# Side-chain changes in a minibinder for an ABC transporter ATPase

The target was the ATPase component of a bacterial ABC-type polar amino acid transport system.

Target sequence: MSLEANLKVVDLKKKYKDSAAVNGVSFTVHKGDIVSIIGPSGAGKSSLLRNIIQIDKPDSGEVYIDNEPLFSNNLAISKEDFVKRKEKIGMIFQHFNLFHHKTALENIIEAPIIVKKQNKDEAIEEGLKLLDMVGLKDKRDSYPSELSGGQKQRVAIARALAMKPEVLLCDEPTSALDPELIGEVLTVLKGLAEEKMTMIIVSHEISFVRELSTNIAFMDKGKIIAMDNSENFFNNQNNERIKEFLSKIFHN

Starting binder sequence: MTLEEIKDKLEELKDYIYENGLDDPHVLNAIESTEMAIEAFENDPDSKDKLEQAEDALLYLYMLR

Backbone model:
């Protein structure tokens, strides 16, 4: 069994005043893995994602993408290398952040063209394929004001994919959606999973997480206290704190 | 993130962008969107949703650069 590491996090720590929001987190995500991070509110799940991409720089630890350092207390990383390595990571946010004066297609292709200098005709062709993949081929010329929340999030997913990330971070991708629209977004994420996209997902949709994930990480008080493949995590769980958490979720 | 943290990080990121000539039209639109989201929260400071929108706009800009 040979596993190729895509993202590795080593003893990552971050404190905010009196709270250790990320308190010694280590884990590895291999190519094709879908790691879902679950746990109680305030456990540090979103803070962990922010520390990985370094909008909030960690206090200590290491982060690697394709075995090259993205963060380290012990290694200087040039700005050029940091940007190059960070480009391998895409992110889906809780809120869509689409540009309202641009169509769905324009929102998807602009960064590839301007930031990554992709050929315009190629970017359009790929953008249309991405729209088709997210089920919005007929919405290419629609502005965000003409789209439902679920449609906006699917455009945002296509936009992230247009930058061709190796790892996709999803931070509560359905939390801002009306319940009837959640399924549309989850279906797209399931399709990405079937295409072996490497993903790290923070979500409260436990039934979806169970179905989708290769691995589950349970985070509590800034720590990952258990990590296992999805079947073992849900079917053979022996940790009383985790069992209590799961019973509250499925009972409610 | 607090509003103060969002504003501080945006200013730092803007300085980096301008100093390195990274201010293409897409990045400039993302900066403007973040500034507008911050202003929206300042005009409605009890709105947790608007603070989260401002934070997410900053994160999108950060992922571009």
């Amino acid at each position: 069994m040979s596993l190729e590491a895509n993202l590795k996090v080593v003893d990552l720590k971050k404190k905010y005043k009196d709270s250790a929001a990320v308190n010694g987190v280590s884990f590895t995500v291999h190519k094709g893995d879908i790691v879902s991070i679950i746990g109680p509110s305030g456990a540090g799940k979103s803070s962990l994602l922010r520390n990985i991409i370094q909008i909030d720089k960690p206090d200590s630890g290491e982060v690697y993408i394709d075995n090259e350092p993205l963060f380290s207390n012990n290694l200087a990383i040039s700005k050029e290398d940091f940007v190059k390595r960070k480009e391998k990571i895409g992110m889906i946010f809780q809120h869509f952040n689409l540009f309202h004066h641009k169509t769905a297609l324009e929102n998807i292709i602009e960064a590839p063209i301007i930031v990554k200098k992709q050929n315009k005709d190629e970017a359009i062709e790929e953008g249309l394929k991405l729209l088709d993949m997210v089920g919005l081929k007929d919405k290419r010329d629609s502005y965000p004001s003409e789209l439902s929340g679920g449609q906006k999030q699917r455009v945002a997913i296509a936009r992230a994919l247009a930058m061709k990330p190796e790892v996709l971070l999803c931070d509560e991708p359905t939390s801002a959606l009306d319940p009837e629209l959640i399924g549309e977004v989850l279906t797209v994420l399931k399709g990405l999973a079937e295409e072996k996209m490497t993903m790290i997902i923070v979500s409260h949709e436990i039934s979806f997480v169970r179905e989708l994930s290769t691995n589950i990480a349970f985070m509590d008080k800034g720590k990952i206290i258990a990590m296992d493949n999805s079947e073992n995590f849900f079917n053979n769980q022996n940790n009383e704190r985790i069992k209590e958490f799961l019973s509250k979720i499925f009972h409610n | 993130m607090t509003l103060e943290e969002i504003k501080d990080k945006l200013e730092e990121l803007k300085d980096y962008i301008y100093e390195n000539g990274l201010d293409d039209p897409h990045v400039l639109n993302a900066i403007e969107s973040t500034e507008m989201a911050i202003e929206a929260f300042e005009n409605d400071p009890d709105s947790k949703d608007k603070l989260e929108q401002a934070e997410d706009a900053l994160l999108y800009l950060y992922m571009l650069r």

All structures and outcomes described here were predicted by computation, and none was measured.

## 1. Isoleucine in place of Leu59

The first design, with isoleucine in place of Leu59 in binder helix 3, scored far above the start. Leucine had rested against the target's Ile55 and Phe93; isoleucine kept both and also reached Arg50 and Met91. Its branch near the backbone probably fitted this largely nonpolar surface better, although neighboring contacts shifted too. This design became the baseline.

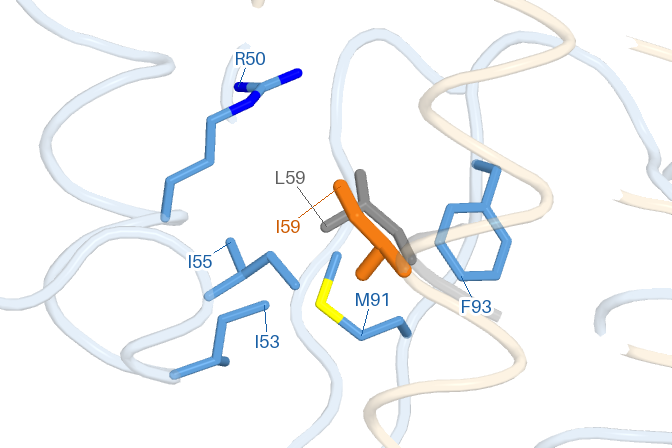
Isoleucine (orange) in place of Leu59 (gray), with target residues Arg50, Ile53, Ile55, Met91 and Phe93 in blue. In every panel, a dashed line is a polar contact in that particular model; the description keeps to bonds found in a majority of the models.

## 2. Methionine in place of Tyr60

Methionine in place of Tyr60, also in helix 3, was computed to be highly unfavorable. The tyrosine had lain against the target's Phe93 and Arg159, both suitable partners for a flat aromatic ring. A flexible methionine may have been a poor substitute, but the complex could not be modelled reliably enough to tell.

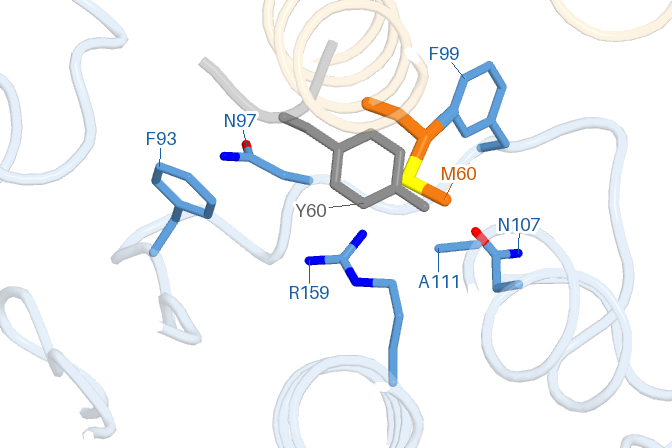
Methionine in place of Tyr60, with target residues including Phe93, Phe99 and Arg159.

## 3. Leucine in place of His26

In helix 2, leucine in place of His26 was predicted to strengthen binding. Leucine retained histidine's packing against the target's Phe99, Glu110, Ala111 and Ile114, while giving up a contact with Val115 and a hydrogen bond to Glu110. The binder's Ala30 and Tyr60 also came against target Phe99. Nonpolar fit apparently outweighed the hydrogen bond, and Leu26 joined Ile59 in the baseline.

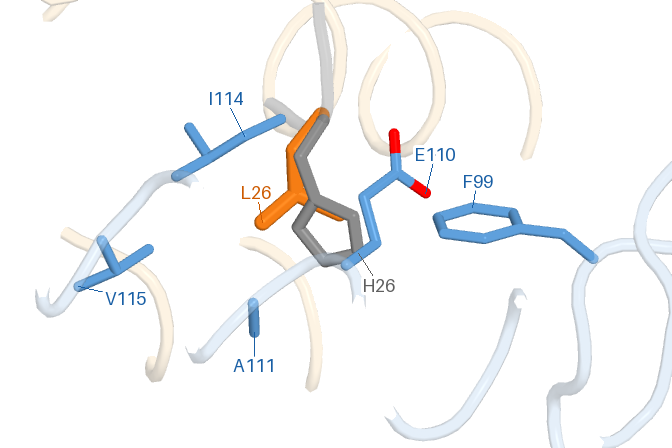
Leucine in place of His26, with target Phe99, Glu110, Ala111, Ile114 and Val115.

## 4. Phenylalanine in place of Ala30

With phenylalanine in place of Ala30, the design came out far behind in the prediction. Alanine's methyl group on helix 2 had touched the target's Phe99. The mutant had no dependable placement on the target, so crowding by the large ring remained only a plausible explanation.

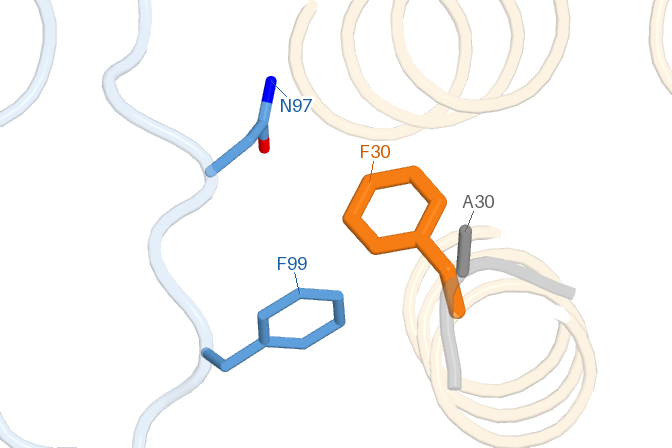
Phenylalanine in place of Ala30, with target Asn97 and Phe99.

## 5. Glycine in place of Ala30

Glycine in place of Ala30 scored far below the baseline. Without the methyl group, contact with the target's Phe99 nearly vanished. Glycine also tends to destabilize helices, so the mutation may have cost both packing and local rigidity.

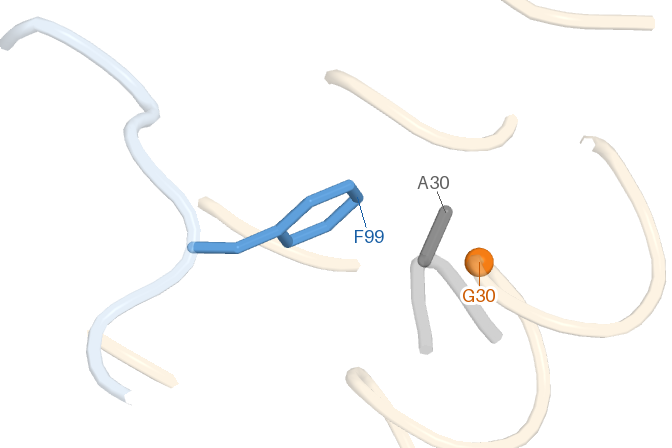
Glycine in place of Ala30, beside target Phe99.

## 6. Leucine in place of Tyr62

Near the end of helix 3, leucine in place of Tyr62 was predicted to weaken binding greatly. Tyrosine had spread across the target's Ile53, Gln54, Ile55, Phe82 and Lys86 and hydrogen-bonded to the backbone of Ile53 and Gln54. Leucine kept only the Ile55 contact and a bond from its own backbone to Lys86. It seemed too short to cover this patch.

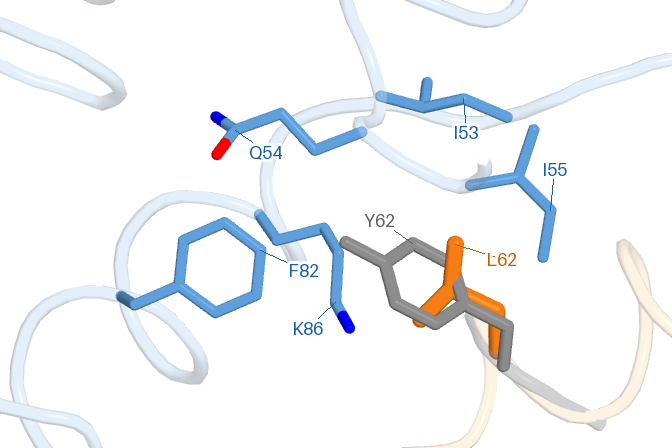
Leucine in place of Tyr62, with target Ile53, Gln54, Ile55, Phe82 and Lys86.

## 7. Histidine in place of Asp49

Histidine in place of Asp49, earlier in helix 3, was computed to be unfavorable. Both side chains leaned on the target's His95, which the binder's Asp56 now packed against as well. These contacts did not explain the decline.

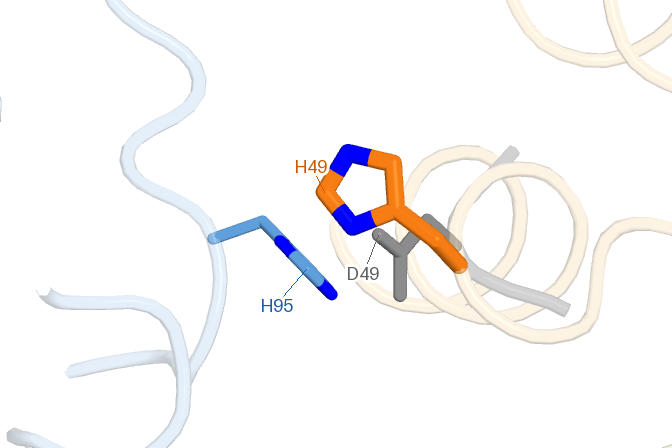
Histidine in place of Asp49, beside target His95.

## 8. Asparagine in place of Asp56

The design with asparagine in place of Asp56 scored far below the baseline. This helix 3 residue still touched the target's Phe93 but lost its hydrogen bond to the backbone of His95. A charged carboxylate accepts bonds from backbone NH groups more strongly than a neutral amide does, which may explain why a similar shape was not enough.

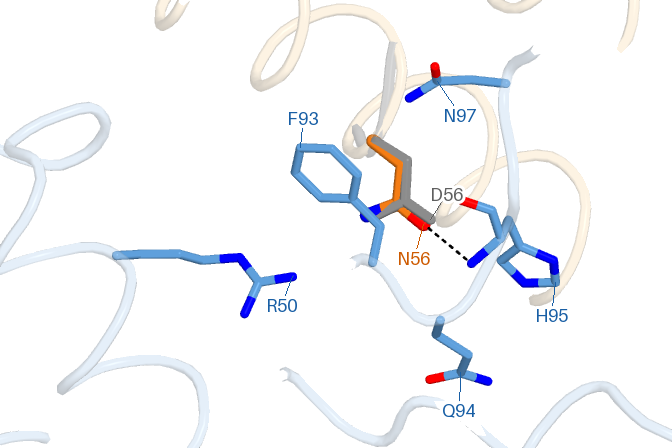
Asparagine in place of Asp56, with target residues including Phe93, Gln94, His95 and Asn97.

## 9. Tyrosine in place of Ala30

Tyrosine in place of Ala30 came out far behind in the prediction. It kept alanine's contact with the target's Phe99 and added a hydrogen bond to Arg159. However, the binder's Asp49 and Glu52 lost interactions with target His95, and binder Tyr60 left target Phe99. The bulky ring apparently disturbed more than its new bond repaid.

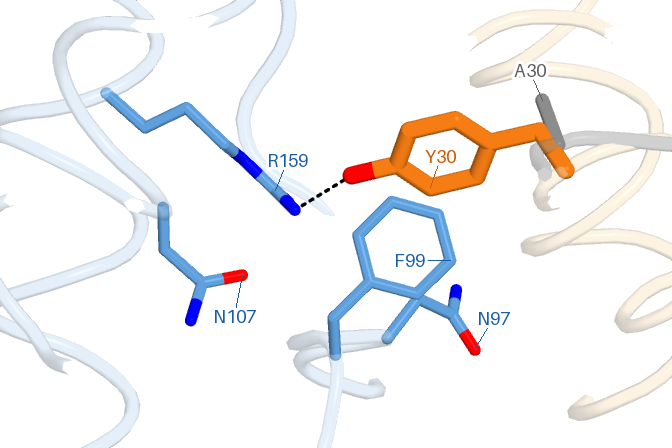
Tyrosine in place of Ala30, with target Asn97, Phe99, Asn107 and Arg159.

## 10. Valine in place of Arg65

At the binder's C-terminus, valine in place of Arg65 was computed to be strongly unfavorable. Arginine had only grazed the target's Val83, Lys86, Ile114 and Val115. The mutant binder sat differently on the target, with valine brushing Ile55 and Phe93. Such faint contacts did not account for the rearrangement.

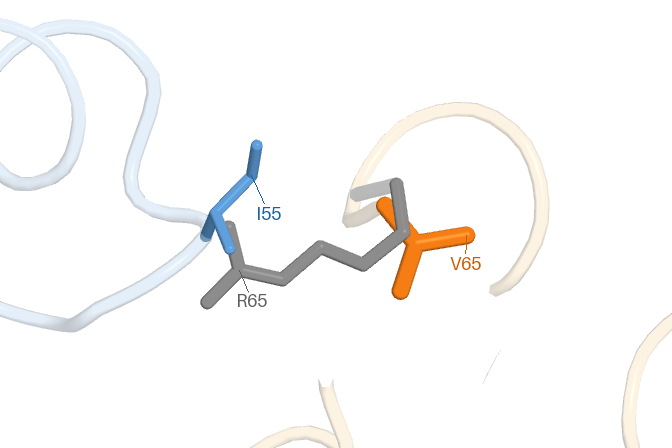
Valine in place of Arg65, with the old binder laid onto the new pose and target Ile55 shown.

## 11. Lysine in place of Glu52

Lysine in place of Glu52, a charge reversal in helix 3, came out ahead in the prediction. Glutamate had hydrogen-bonded to the target's Gln94 and His95; lysine lay along both and formed a salt bridge with Asp171. New hydrogen bonds also linked binder Asn29, Asp49 and Asp56 to target His101, His95 and Asn97, respectively. Pairing with the target's acidic side chain probably helped, and Lys52 was carried into the baseline.

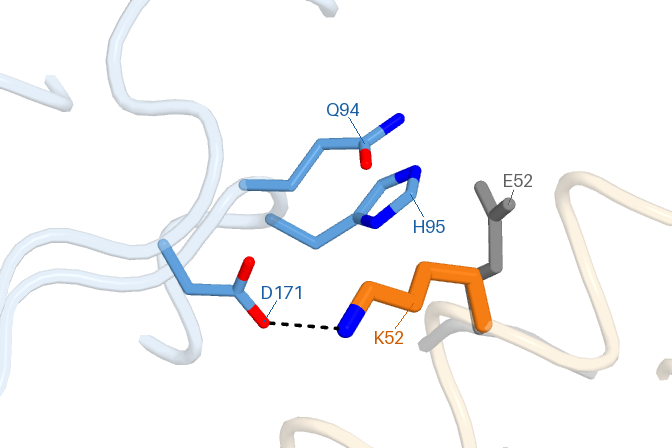
Lysine in place of Glu52, with target Gln94, His95 and Asp171.

## 12. Phenylalanine in place of Tyr62

Phenylalanine in place of Tyr62 scored about level with the baseline. The hydrogen bonds to the backbone of target Ile53 and Gln54 disappeared, but the ring kept its packing and picked up Phe82. This suggested that the ring mattered more than the hydroxyl. Tyrosine was retained.

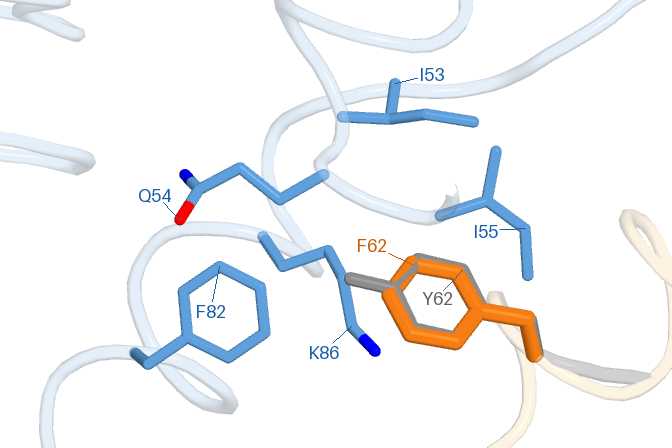
Phenylalanine in place of Tyr62, with target Ile53, Gln54, Ile55, Phe82 and Lys86.

## 13. Proline in place of Arg65

Proline in place of Arg65 was predicted to weaken binding. Where arginine had made only glancing contacts, proline settled against the target's Glu87 and Val115, while binder Ala30 lost touch with target Phe99. The rigid terminus may have nudged the binder, though the preference for arginine over both proline and valine remained unexplained.

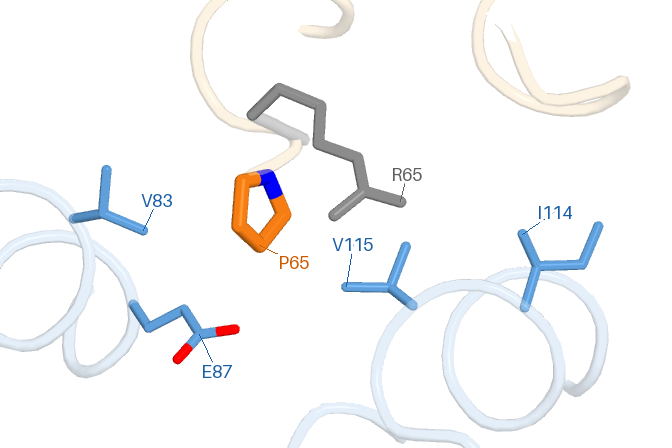
Proline in place of Arg65, with target Val83, Glu87, Ile114 and Val115.

## 14. Asparagine in place of Asp49

Asparagine in place of Asp49 left the prediction essentially unchanged. Aspartate had hydrogen-bonded to the target's His95 in this baseline, whereas asparagine scarcely reached it. Neither that bond nor the charge appeared essential. The baseline kept aspartate.

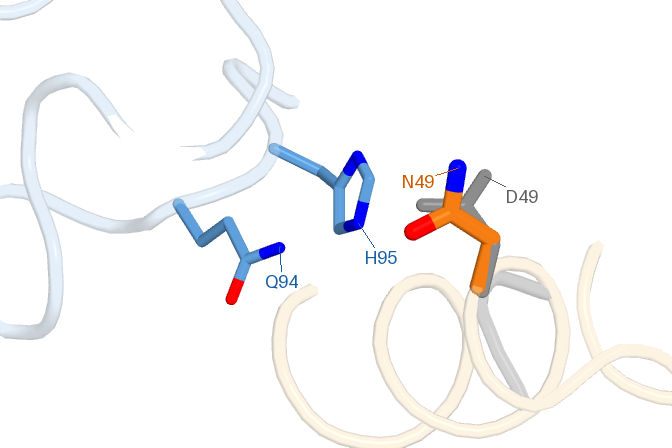
Asparagine in place of Asp49, with target Gln94 and His95.

## 15. Glutamate in place of Tyr62

With glutamate in place of Tyr62, the design scored far below the baseline. Glutamate gained a salt bridge with the target's Lys86 but lost the hydrogen bonds to Ile53 and Gln54 and packed only against Ile55. As with leucine, losing the ring's broad surface was the likely cost, and a charge pair did not offset it.

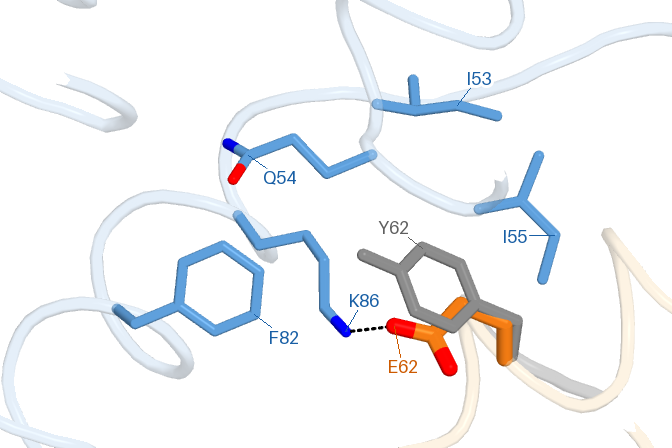
Glutamate in place of Tyr62, with target Ile53, Gln54, Ile55, Phe82 and Lys86.

## 16. Alanine in place of Leu26

Alanine in place of Leu26 was computed to be unfavorable. It still met the target's Glu110 and Ile114 but fell short of Phe99 and Ala111. Binder Ala30 also lost target Phe99, and binder Asn29 switched its hydrogen bond from target His101 to Glu110. Leucine's bulk seemed necessary to fill this site.

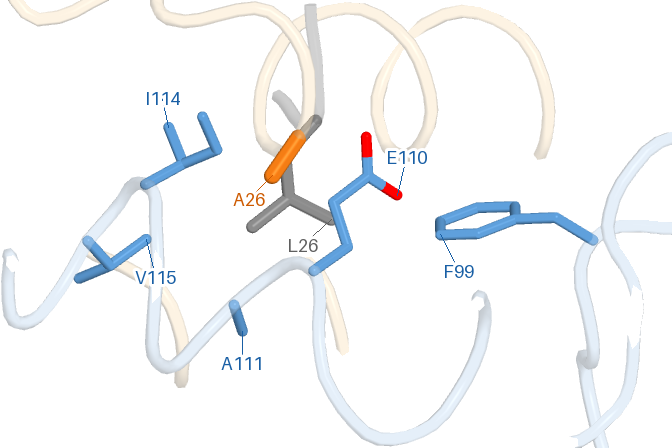
Alanine in place of Leu26, with target Phe99, Glu110, Ala111, Ile114 and Val115.

## 17. Arginine in place of Asn29

Arginine in place of Asn29, in helix 2, came out about even with the baseline. It stayed against the target's Phe99 but traded packing and a hydrogen bond with His101 for a salt bridge with Glu110, close to the positively charged Lys102. Gains and losses plausibly cancelled, and asparagine stayed.

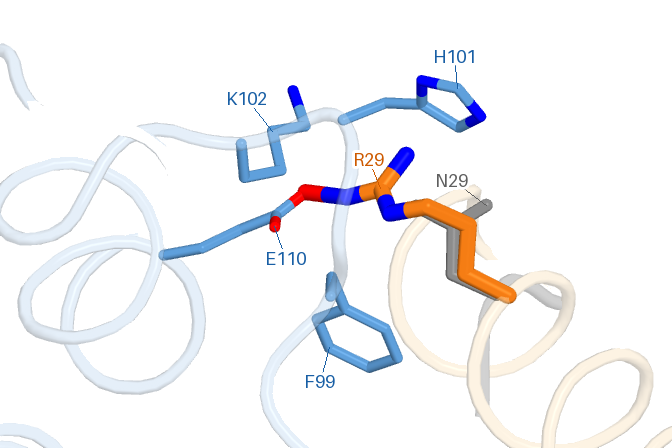
Arginine in place of Asn29, with target Phe99, His101, Lys102 and Glu110.

## The final design and the target's preferences

The best design carried the mutations to Ile59, Leu26 and Lys52. It scored far above the start, and its interface was predicted with confidence.

Final binder sequence: MTLEEIKDKLEELKDYIYENGLDDPLVLNAIESTEMAIEAFENDPDSKDKLKQAEDALIYLYMLR

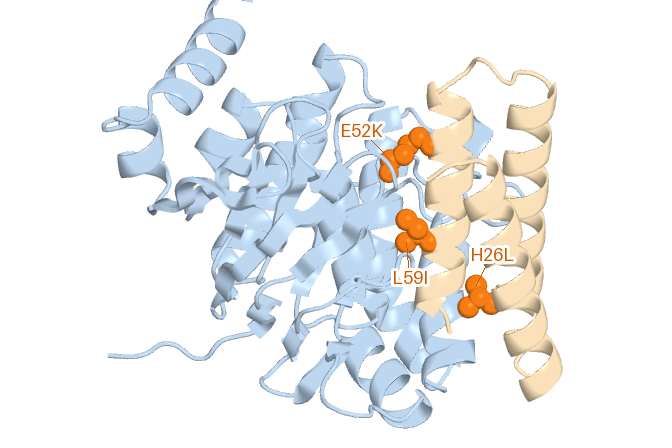
The final complex, with the target in pale blue, the binder in pale orange and side chains that differ from the start as orange spheres.

Along binder helix 3, the predictions favored closely fitted packing: isoleucine at 59 against the target's Ile55, Met91 and Phe93, tyrosine at 60 against Phe93 and Arg159, and an aromatic ring at 62 across Ile53 to Ile55 and Lys86. They also favored aspartate at 56 for the backbone of target His95 and lysine at 52 for target Asp171. On helix 2, they preferred leucine at 26 and a small alanine at 30, both against target Phe99.

Binder position 29 tolerated arginine, and 49 tolerated asparagine but not histidine. The predictions disfavored large rings or glycine at 30, alanine at 26, a neutral amide at 56, valine or proline at 65, and removal of the ring at 60 or 62. A new hydrogen bond or salt bridge brought no predicted gain where it came at the expense of existing packing.